The binder covers a surface made mostly of strands, with adjoining loops, on a DUF6263 family protein from Sphingobacterium. Hydrophobic side chains lie there among polar and charged ones. The binder is a 118-residue nanobody, and both chains are numbered sequentially, without antibody numbering conventions.

Target sequence: MEKMFTTQYPDYAIAPGESWTEENELPEFNAVAKTTYTFVEKNNQGYKFNISGSVIDNEGKTVGETKGYTISDPKTLLTIYTQSETDLEVSGAKLKTSMELKKL

Starting binder: QVQLQESGGGLVQAGGSLRLSCAASGSTSSILVMGWYRQAPGKEREFVAAIDRTGTTNYADSVKGRFTISRDNAKNTVYLQMNSLKPEDTAVYYCAVRFFHNILKAYWGQGTQVTVSS

Co-folded model of the target and the binder:
């Protein structure tokens, strides 16, 4: 099993304003995605995290950016809701896409 | 919502050739790139080759010059021609796709076994 593209949180308590970064290889594009999650607050829906990400090619050029947020269940840390928007310049095209995920 | 079906694996002697196929069906309209990974026993899954919708290809260094990836856009099918096979190429080969809407997530097929005997 590959270690994860889905790990979003550290295994310890985190204070508002604290952040962590994940890297994900994208060998199909000779690029790496770097995603920073920042804890914003616990609200009446759960833990809110801001998402800020960059996709950087093997020459160090930024070819994509993502911004958004997620809300996670404070007991299980599973995602309840996420919304993000991504700008990409890959495969010869400029793309803007958005994603919204809600728990079943 | 995408389904990936691999075929073409099997047993072959060193120096031989195999051609793998992966057909994508279902929600295929936003596929950005299709490719192959492989996993040998006791090792982590590794990238082999990919081709994007413009025909641009990328290969792992270990297979350059021996493997060729190609795509039939009309059939949403990717092919991996594997020549000059070595015992080190023995692995389960997985078809993988990434979509425009979430390039961090790869979707995988069930895998097909390639075994290269010396």
């Amino acid at each position: 099993m590959e270690k994860m593209f889905t790990t979003q949180y550290p295994d310890y308590a985190i204070a508002p304003g604290e952040s962590w970064t994940e890297e994900n290889e994208l060998p199909e594009f000779n690029a790496v995605a770097k995603t920073t999650y920042t804890f914003v607050e616990k609200n009446n829906q759960g833990y809110k995290f801001n998402i800020s990400g960059s996709v950087i090619d093997n020459e160090g050029k930024t070819v994509g950016e993502t911004k958004g947020y997620t809300i996670s269940d404070p007991k299980t840390l599973l995602t309840i809701y996420t919304q993000s928007e991504t700008d990409l310049e890959v495969s010869g095209a400029k793309l803007k896409t958005s994603m919204e995920l809600k728990k079943l | 919502q995408v389904q990936l079906q691999e075929s073409g694996g099997g047993l072959v002697q060193a120096g031989g050739s195999l051609r793998l196929s992966c057909a994508a069906s279902g929600s295929t309209s936003s596929i950005l790139v299709m490719g192959w990974y492989r996993q040998a026993p006791g090792k982590e899954r590794e990238f082999v080759a990919a081709i994007d919708r413009t025909g641009t290809t990328n290969y792992a260094d270990s297979v350059k010059g021996r493997f060729t990836i190609s795509r039939d856009n009309a059939k949403n099918t990717v092919y991996l021609q594997m020549n000059s096979l070595k015992p080190e190429d023995t692995a389960v080969y997985y078809c993988a796709v990434r979509f425009f809407h979430n390039i961090l997530k790869a979707y995988w097929g069930q895998g097909t076994q390639v075994t290269v005997s010396s």

Every structure and outcome here is a computed prediction, not a laboratory measurement. All edits are in the binder, and each variant is compared with the parent sequence, the best design so far.

## Variant 1

In CDR2, Asp52 hydrogen-bonds to target Ser91. Does Asp52→Met raise, lower or preserve predicted binding?

Result: It roughly preserves it, and the parent stays. Methionine packs against target Phe29 and Val90, perhaps offsetting the lost hydrogen bond. Binder Arg45 also loses contact with target Glu2.

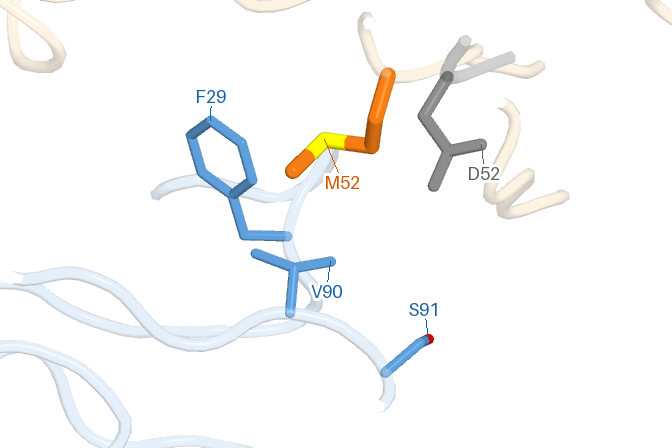
Asp52→Met near target Phe29, Val90 and Ser91, with the old side chain gray, the new one orange and target residues blue. These views use one predicted model apiece and draw its polar contacts as dashes; the discussion ignores those that don't recur across predictions.

## Variant 2

Leu32 in CDR1 rests against target Phe29 and Val90, while Asp52 bonds to Ser91. Is Leu32→Phe/Asp52→Asn worth pursuing?

Result: No, it is predicted to bind worse, with no reliable placement on the target. The ring may crowd the site, but the two edits cannot be separated.

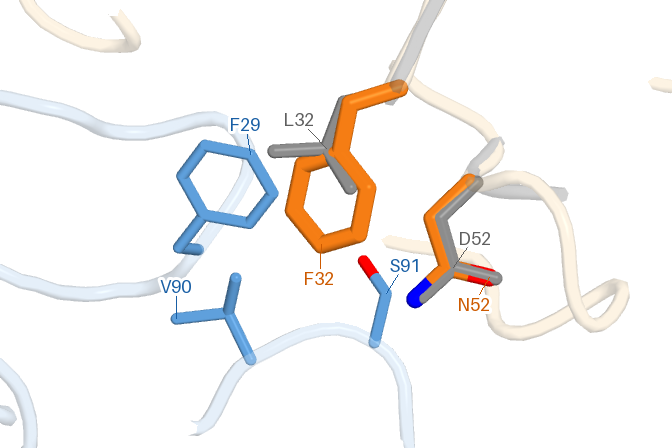
Leu32→Phe/Asp52→Asn laid onto the parent's pose, with target Phe29, Val90 and Ser91.

## Variant 3

Asn58 in CDR2 grazes target Pro27 through Asn30. Leu104 in CDR3 brushes target Phe5, Asn24, Leu26, Ala33 and Thr35. What does Asn58→His/Leu104→His do to predicted binding strength?

Result: It decreases, and the binder's position becomes uncertain. Such light starting contacts do not explain the loss or single out either histidine.

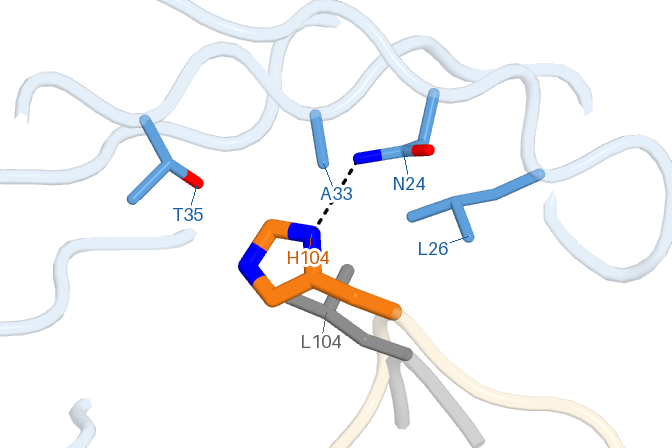
Leu104→His with target Asn24, Leu26, Ala33 and Thr35.

## Variant 4

Ala50 in CDR2 sits against target Glu28. If the budget covers only predicted improvements, does Ala50→Val qualify?

Result: It doesn't; modelled binding falls sharply and no dependable pose emerges. There is probably too little room beside Glu28 for two more methyl groups.

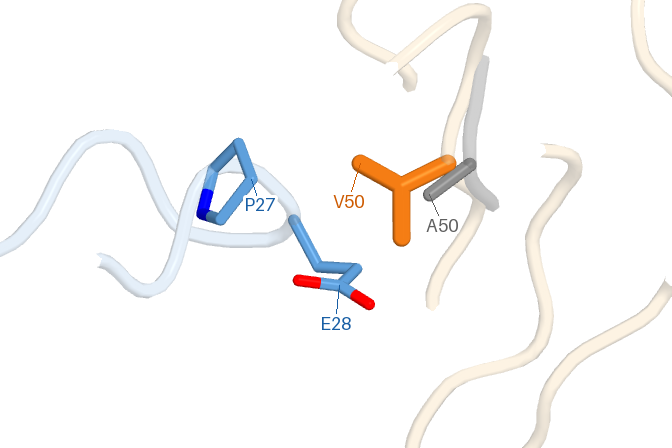
Ala50→Val laid onto the parent's pose, with target Pro27 and Glu28.

## Variant 5

Leu104 makes only glancing contacts, including target Asn24, Leu26 and Ala33. Is Leu104→Gly likely to gain or lose affinity?

Result: It is predicted to gain, and becomes the parent sequence. Glycine still skims those three residues, but the binder shifts. Its Arg98 gains a hydrogen bond to the backbone of target Glu25, while its Arg45 leaves target Glu2. Removing the side chain may let CDR3 settle better.

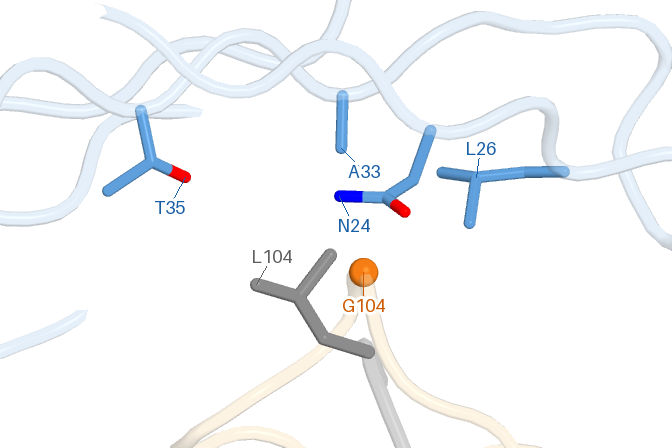
Leu104→Gly with target Asn24, Leu26, Ala33 and Thr35.

## Variant 6

Asn58 now hydrogen-bonds to target Asn30 and the backbone of Pro27. Ile103 in CDR3 nestles against target Leu26, Val55 and Leu88. Does Asn58→Lys/Ile103→Phe raise, lower or preserve predicted binding?

Result: It lowers it. Lysine packs against target Glu28 and Asn30, keeping the Asn30 bond but losing the backbone one. Phenylalanine meets target Ala33 and Val55 but leaves both leucines. Either loss could be responsible.

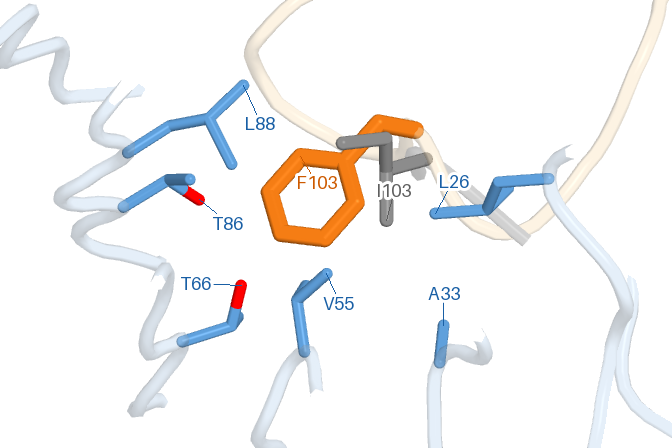
Ile103→Phe with target Leu26, Ala33, Val55, Thr66, Thr86 and Leu88.

## Variant 7

Ile103 lies in the hydrophobic patch of target Leu26, Val55 and Leu88. Is Ile103→Tyr worth pursuing?

Result: No, its computed binding is worse. Tyrosine touches target Ala33, Val55 and Thr86 and hydrogen-bonds to Thr66. That bond apparently cannot repay the lost packing against the two leucines.

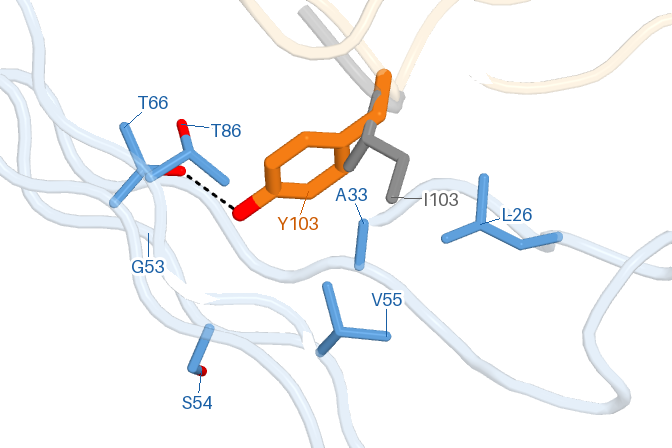
Ile103→Tyr with target Leu26, Ala33, Val55, Thr66 and Thr86.

## Variant 8

Val33 in CDR1 presses against target Glu28 and Phe29. How does Val33→Pro affect predicted binding strength?

Result: It decreases greatly, leaving no trustworthy pose. Proline lacks a backbone NH and restricts the chain, so it may distort this part of the binder.

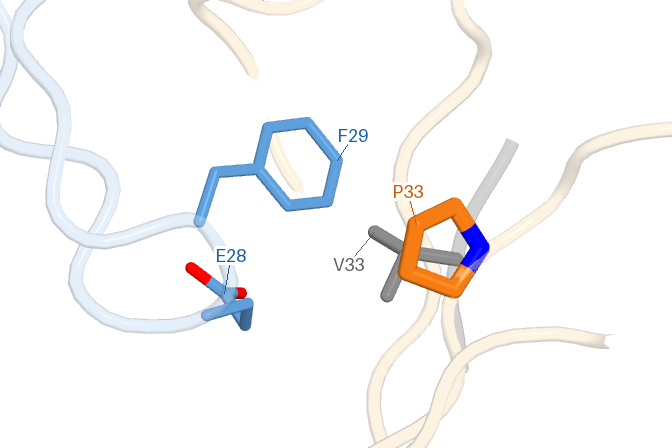
Val33→Pro with target Glu28 and Phe29.

## Variant 9

Thr54 in CDR2 only grazes target Ser91 and Ala93. With funds for predicted gains alone, does Thr54→Ser qualify?

Result: It doesn't; modelled binding is about flat, and the parent stays. Serine makes no lasting target contact, suggesting that threonine's methyl contributes little here.

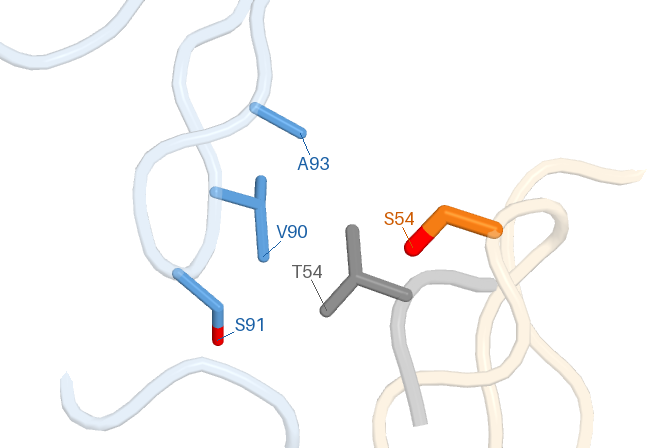
Thr54→Ser with target Val90, Ser91 and Ala93.

## Variant 10

Leu32 now leans on target Phe29 and Leu88. Is Leu32→Ala likely to gain or lose affinity?

Result: Probably neither; predicted affinity holds, and the parent is unchanged. Alanine just brushes Phe29, so leucine's packing appears dispensable.

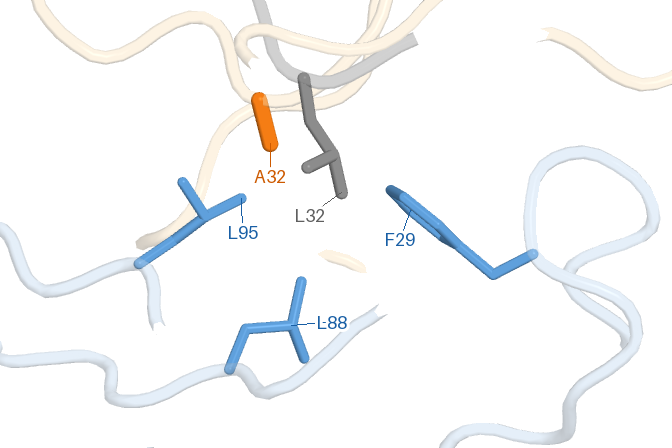
Leu32→Ala with target Phe29, Leu88 and Leu95.

## Variant 11

Phe100 in CDR3 lies against target Leu95 and Thr97, and its backbone hydrogen-bonds to Thr86. Does Phe100→Leu raise, lower or preserve predicted binding?

Result: It raises it, giving a new parent sequence. Leucine keeps Leu95 and Thr97 and adds target Leu88, though the backbone bond drops out. Binder Arg53 also gains contact with Leu95. A smaller, branched side chain may fit these strands better than a flat ring.

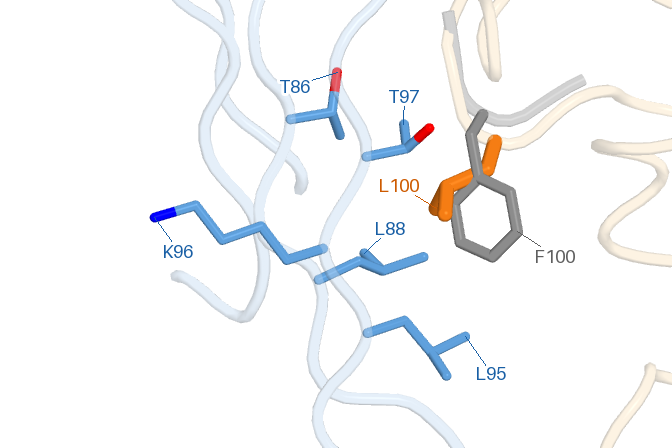
Phe100→Leu with target Thr86, Leu88, Leu95 and Thr97.

## Variant 12

Asp52 now touches target Phe29 as well as bonding to Ser91. Ile103 contacts target Leu26, Phe29, Val55 and Leu88. Is Asp52→Met/Ile103→Tyr worth pursuing?

Result: No, it is expected to bind worse. Methionine meets Phe29 and Val90, and binder Thr54 loses target Ser91. Tyrosine bonds to target Thr66 and touches Ala33, Val55 and Thr86, but leaves Leu26, Phe29 and Leu88. The earlier single edits make tyrosine the likelier cause.

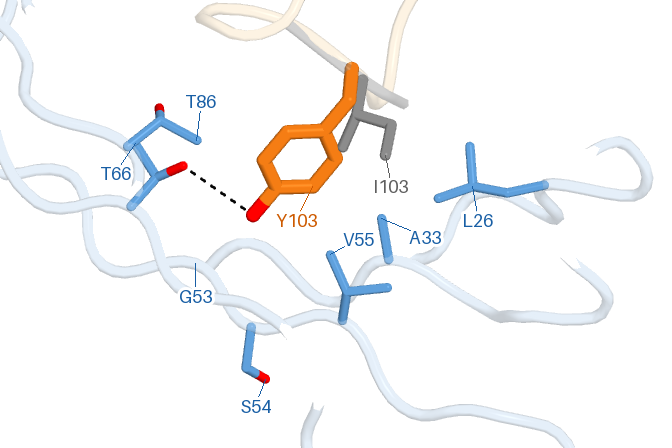
Ile103→Tyr with target Leu26, Ala33, Val55, Thr66 and Thr86.

## Variant 13

Gly104 skims target Asn24, Leu26 and Ala33, while Asp52 contacts Phe29 and Ser91. What is the impact of Asp52→Met/Gly104→Thr on predicted binding strength?

Result: It decreases. Threonine packs against target Asn24, and methionine against Phe29 and Val90. Binder Thr54 trades target Ser91 for Val90, Thr56 loses Ser91, and Arg53 loses Leu95. Restoring bulk at 104 may unseat the binder, though this pair does not isolate that effect.

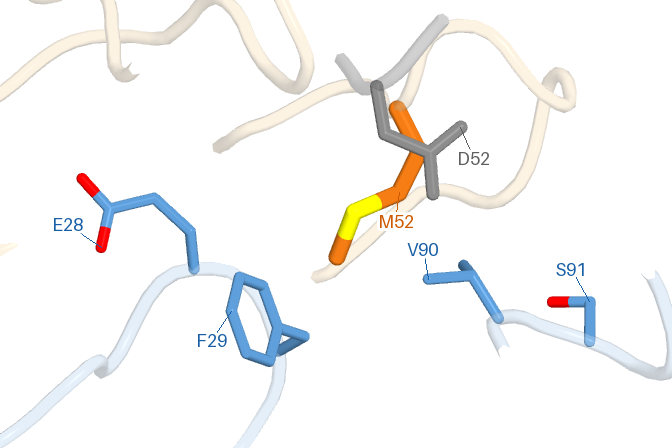
Asp52→Met with target Glu28, Phe29, Val90 and Ser91.

## Variant 14

In the parent carrying Leu100, Ile103 contacts target Leu26, Phe29, Val55 and Leu88. If only predicted gains earn funding, does Ile103→Tyr alone qualify?

Result: It doesn't; computed binding goes down. Tyrosine again reaches target Ala33 and Thr86 and bonds to Thr66, keeping only Val55 of the original contacts. The patch seems to prefer a compact aliphatic side chain.

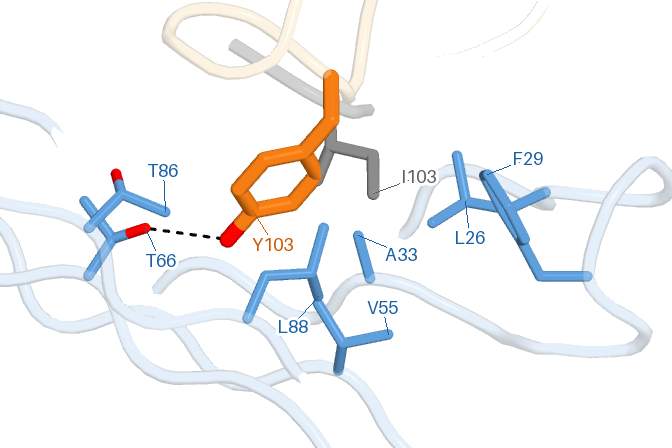
Ile103→Tyr with target Leu26, Phe29, Ala33, Val55, Thr66, Thr86 and Leu88.

## Variant 15

Leu32 rests on target Phe29 and Leu88. Is Leu32→Glu likely to gain or lose affinity?

Result: It is predicted to lose a great deal, and no convincing pose remains. Since alanine was tolerated, the likely problem is burying a charge among hydrophobic residues.

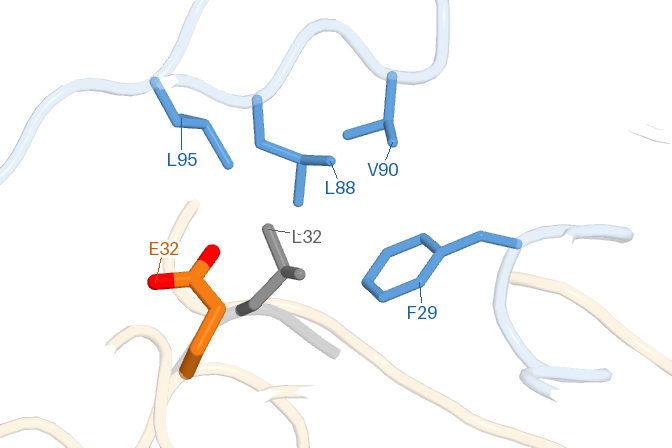
Leu32→Glu with target Phe29, Leu88, Val90 and Leu95.

## Variant 16

Asp52 sits against target Phe29 and bonds to Ser91. Does Asp52→Tyr raise, lower or preserve predicted binding?

Result: It lowers it sharply, and the binder cannot be placed reliably. Flexible methionine was tolerated without that bond, so the bulky, rigid ring probably does not fit.

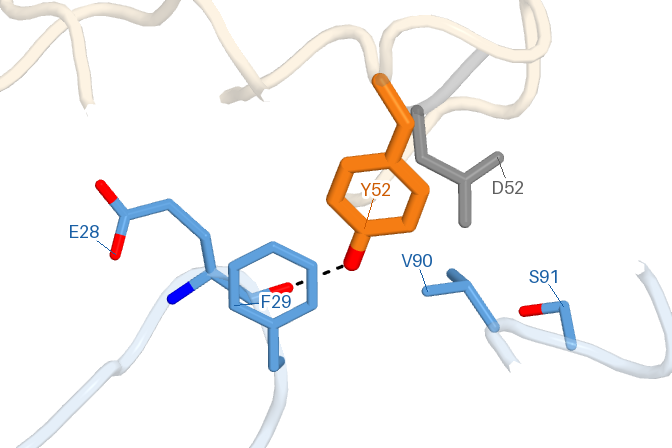
Asp52→Tyr with target Glu28, Phe29, Val90 and Ser91.

## Variant 17

Lys105 in CDR3 has no persistent target contact, while Asp52 touches target Phe29 and Ser91. Is Asp52→Met/Lys105→Arg worth pursuing?

Result: Yes, it is predicted to bind better, and both edits are kept. Arginine forms a salt bridge with target Glu22, packs against target Tyr9 and Tyr37, and hydrogen-bonds to the latter. Methionine covers target Phe29, Val90 and Ala93.

The pose shifts: binder Ser30 reaches target Met99, and the Leu100 backbone bonds to target Thr66 and Thr86. Binder Thr54, Leu100 and Ile103 lose target Ser91, Leu88 and Phe29, respectively. Arginine's broad guanidinium group plausibly suits an acid flanked by aromatic rings, but it was never tried alone, so the gain belongs to the pair.

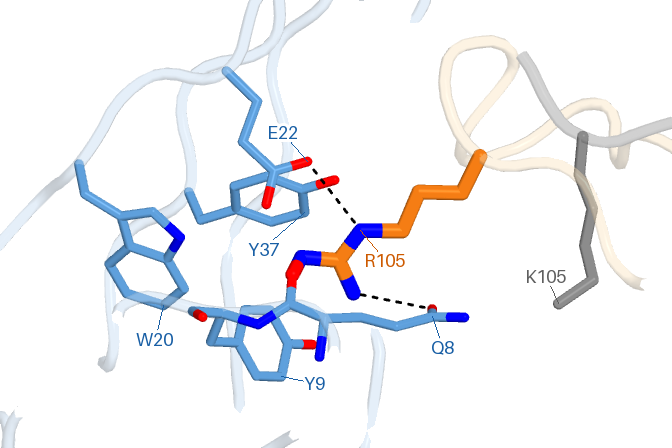
Lys105→Arg with target Gln8, Tyr9, Trp20, Glu22 and Tyr37.

## The resulting design

The best design carries Asp52→Met/Phe100→Leu/Leu104→Gly/Lys105→Arg. It is predicted to bind far better than the starting nanobody, with moderate confidence in the modelled interface.

Final binder: QVQLQESGGGLVQAGGSLRLSCAASGSTSSILVMGWYRQAPGKEREFVAAIMRTGTTNYADSVKGRFTISRDNAKNTVYLQMNSLKPEDTAVYYCAVRFLHNIGRAYWGQGTQVTVSS

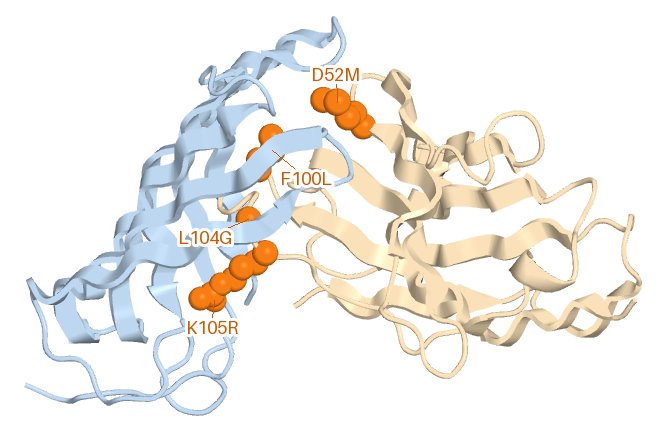
The final complex, with the target pale blue, the binder pale orange and side chains that differ from the start as orange spheres.

## What this target wants

The predictions favor a close fit around the target's Pro27–Phe29 loop. Binder Val33, Tyr37, Phe47, Ala50 and Asn58 surround it, and Arg98 forms a salt bridge with target Glu28. Of these, Tyr37, Phe47 and Arg98 were never edited, so their importance is inferred from contacts alone.

In CDR3, the predictions favor leucine at 100 against the target's strands, isoleucine at 103 against target Leu26 and Val55, and glycine at 104. They also favor Arg105, beside target Glu22, Tyr9 and Tyr37, in combination with Met52, beside target Phe29 and Val90. Binder position 32 accepts leucine or alanine, and 54 accepts threonine or serine.

The predictions argue against glutamate at 32, proline at 33, valine at 50, tyrosine at 52 or 103 and, less certainly, added bulk at 104. On this surface, a compact side chain that fits generally appears to do more than a large ring.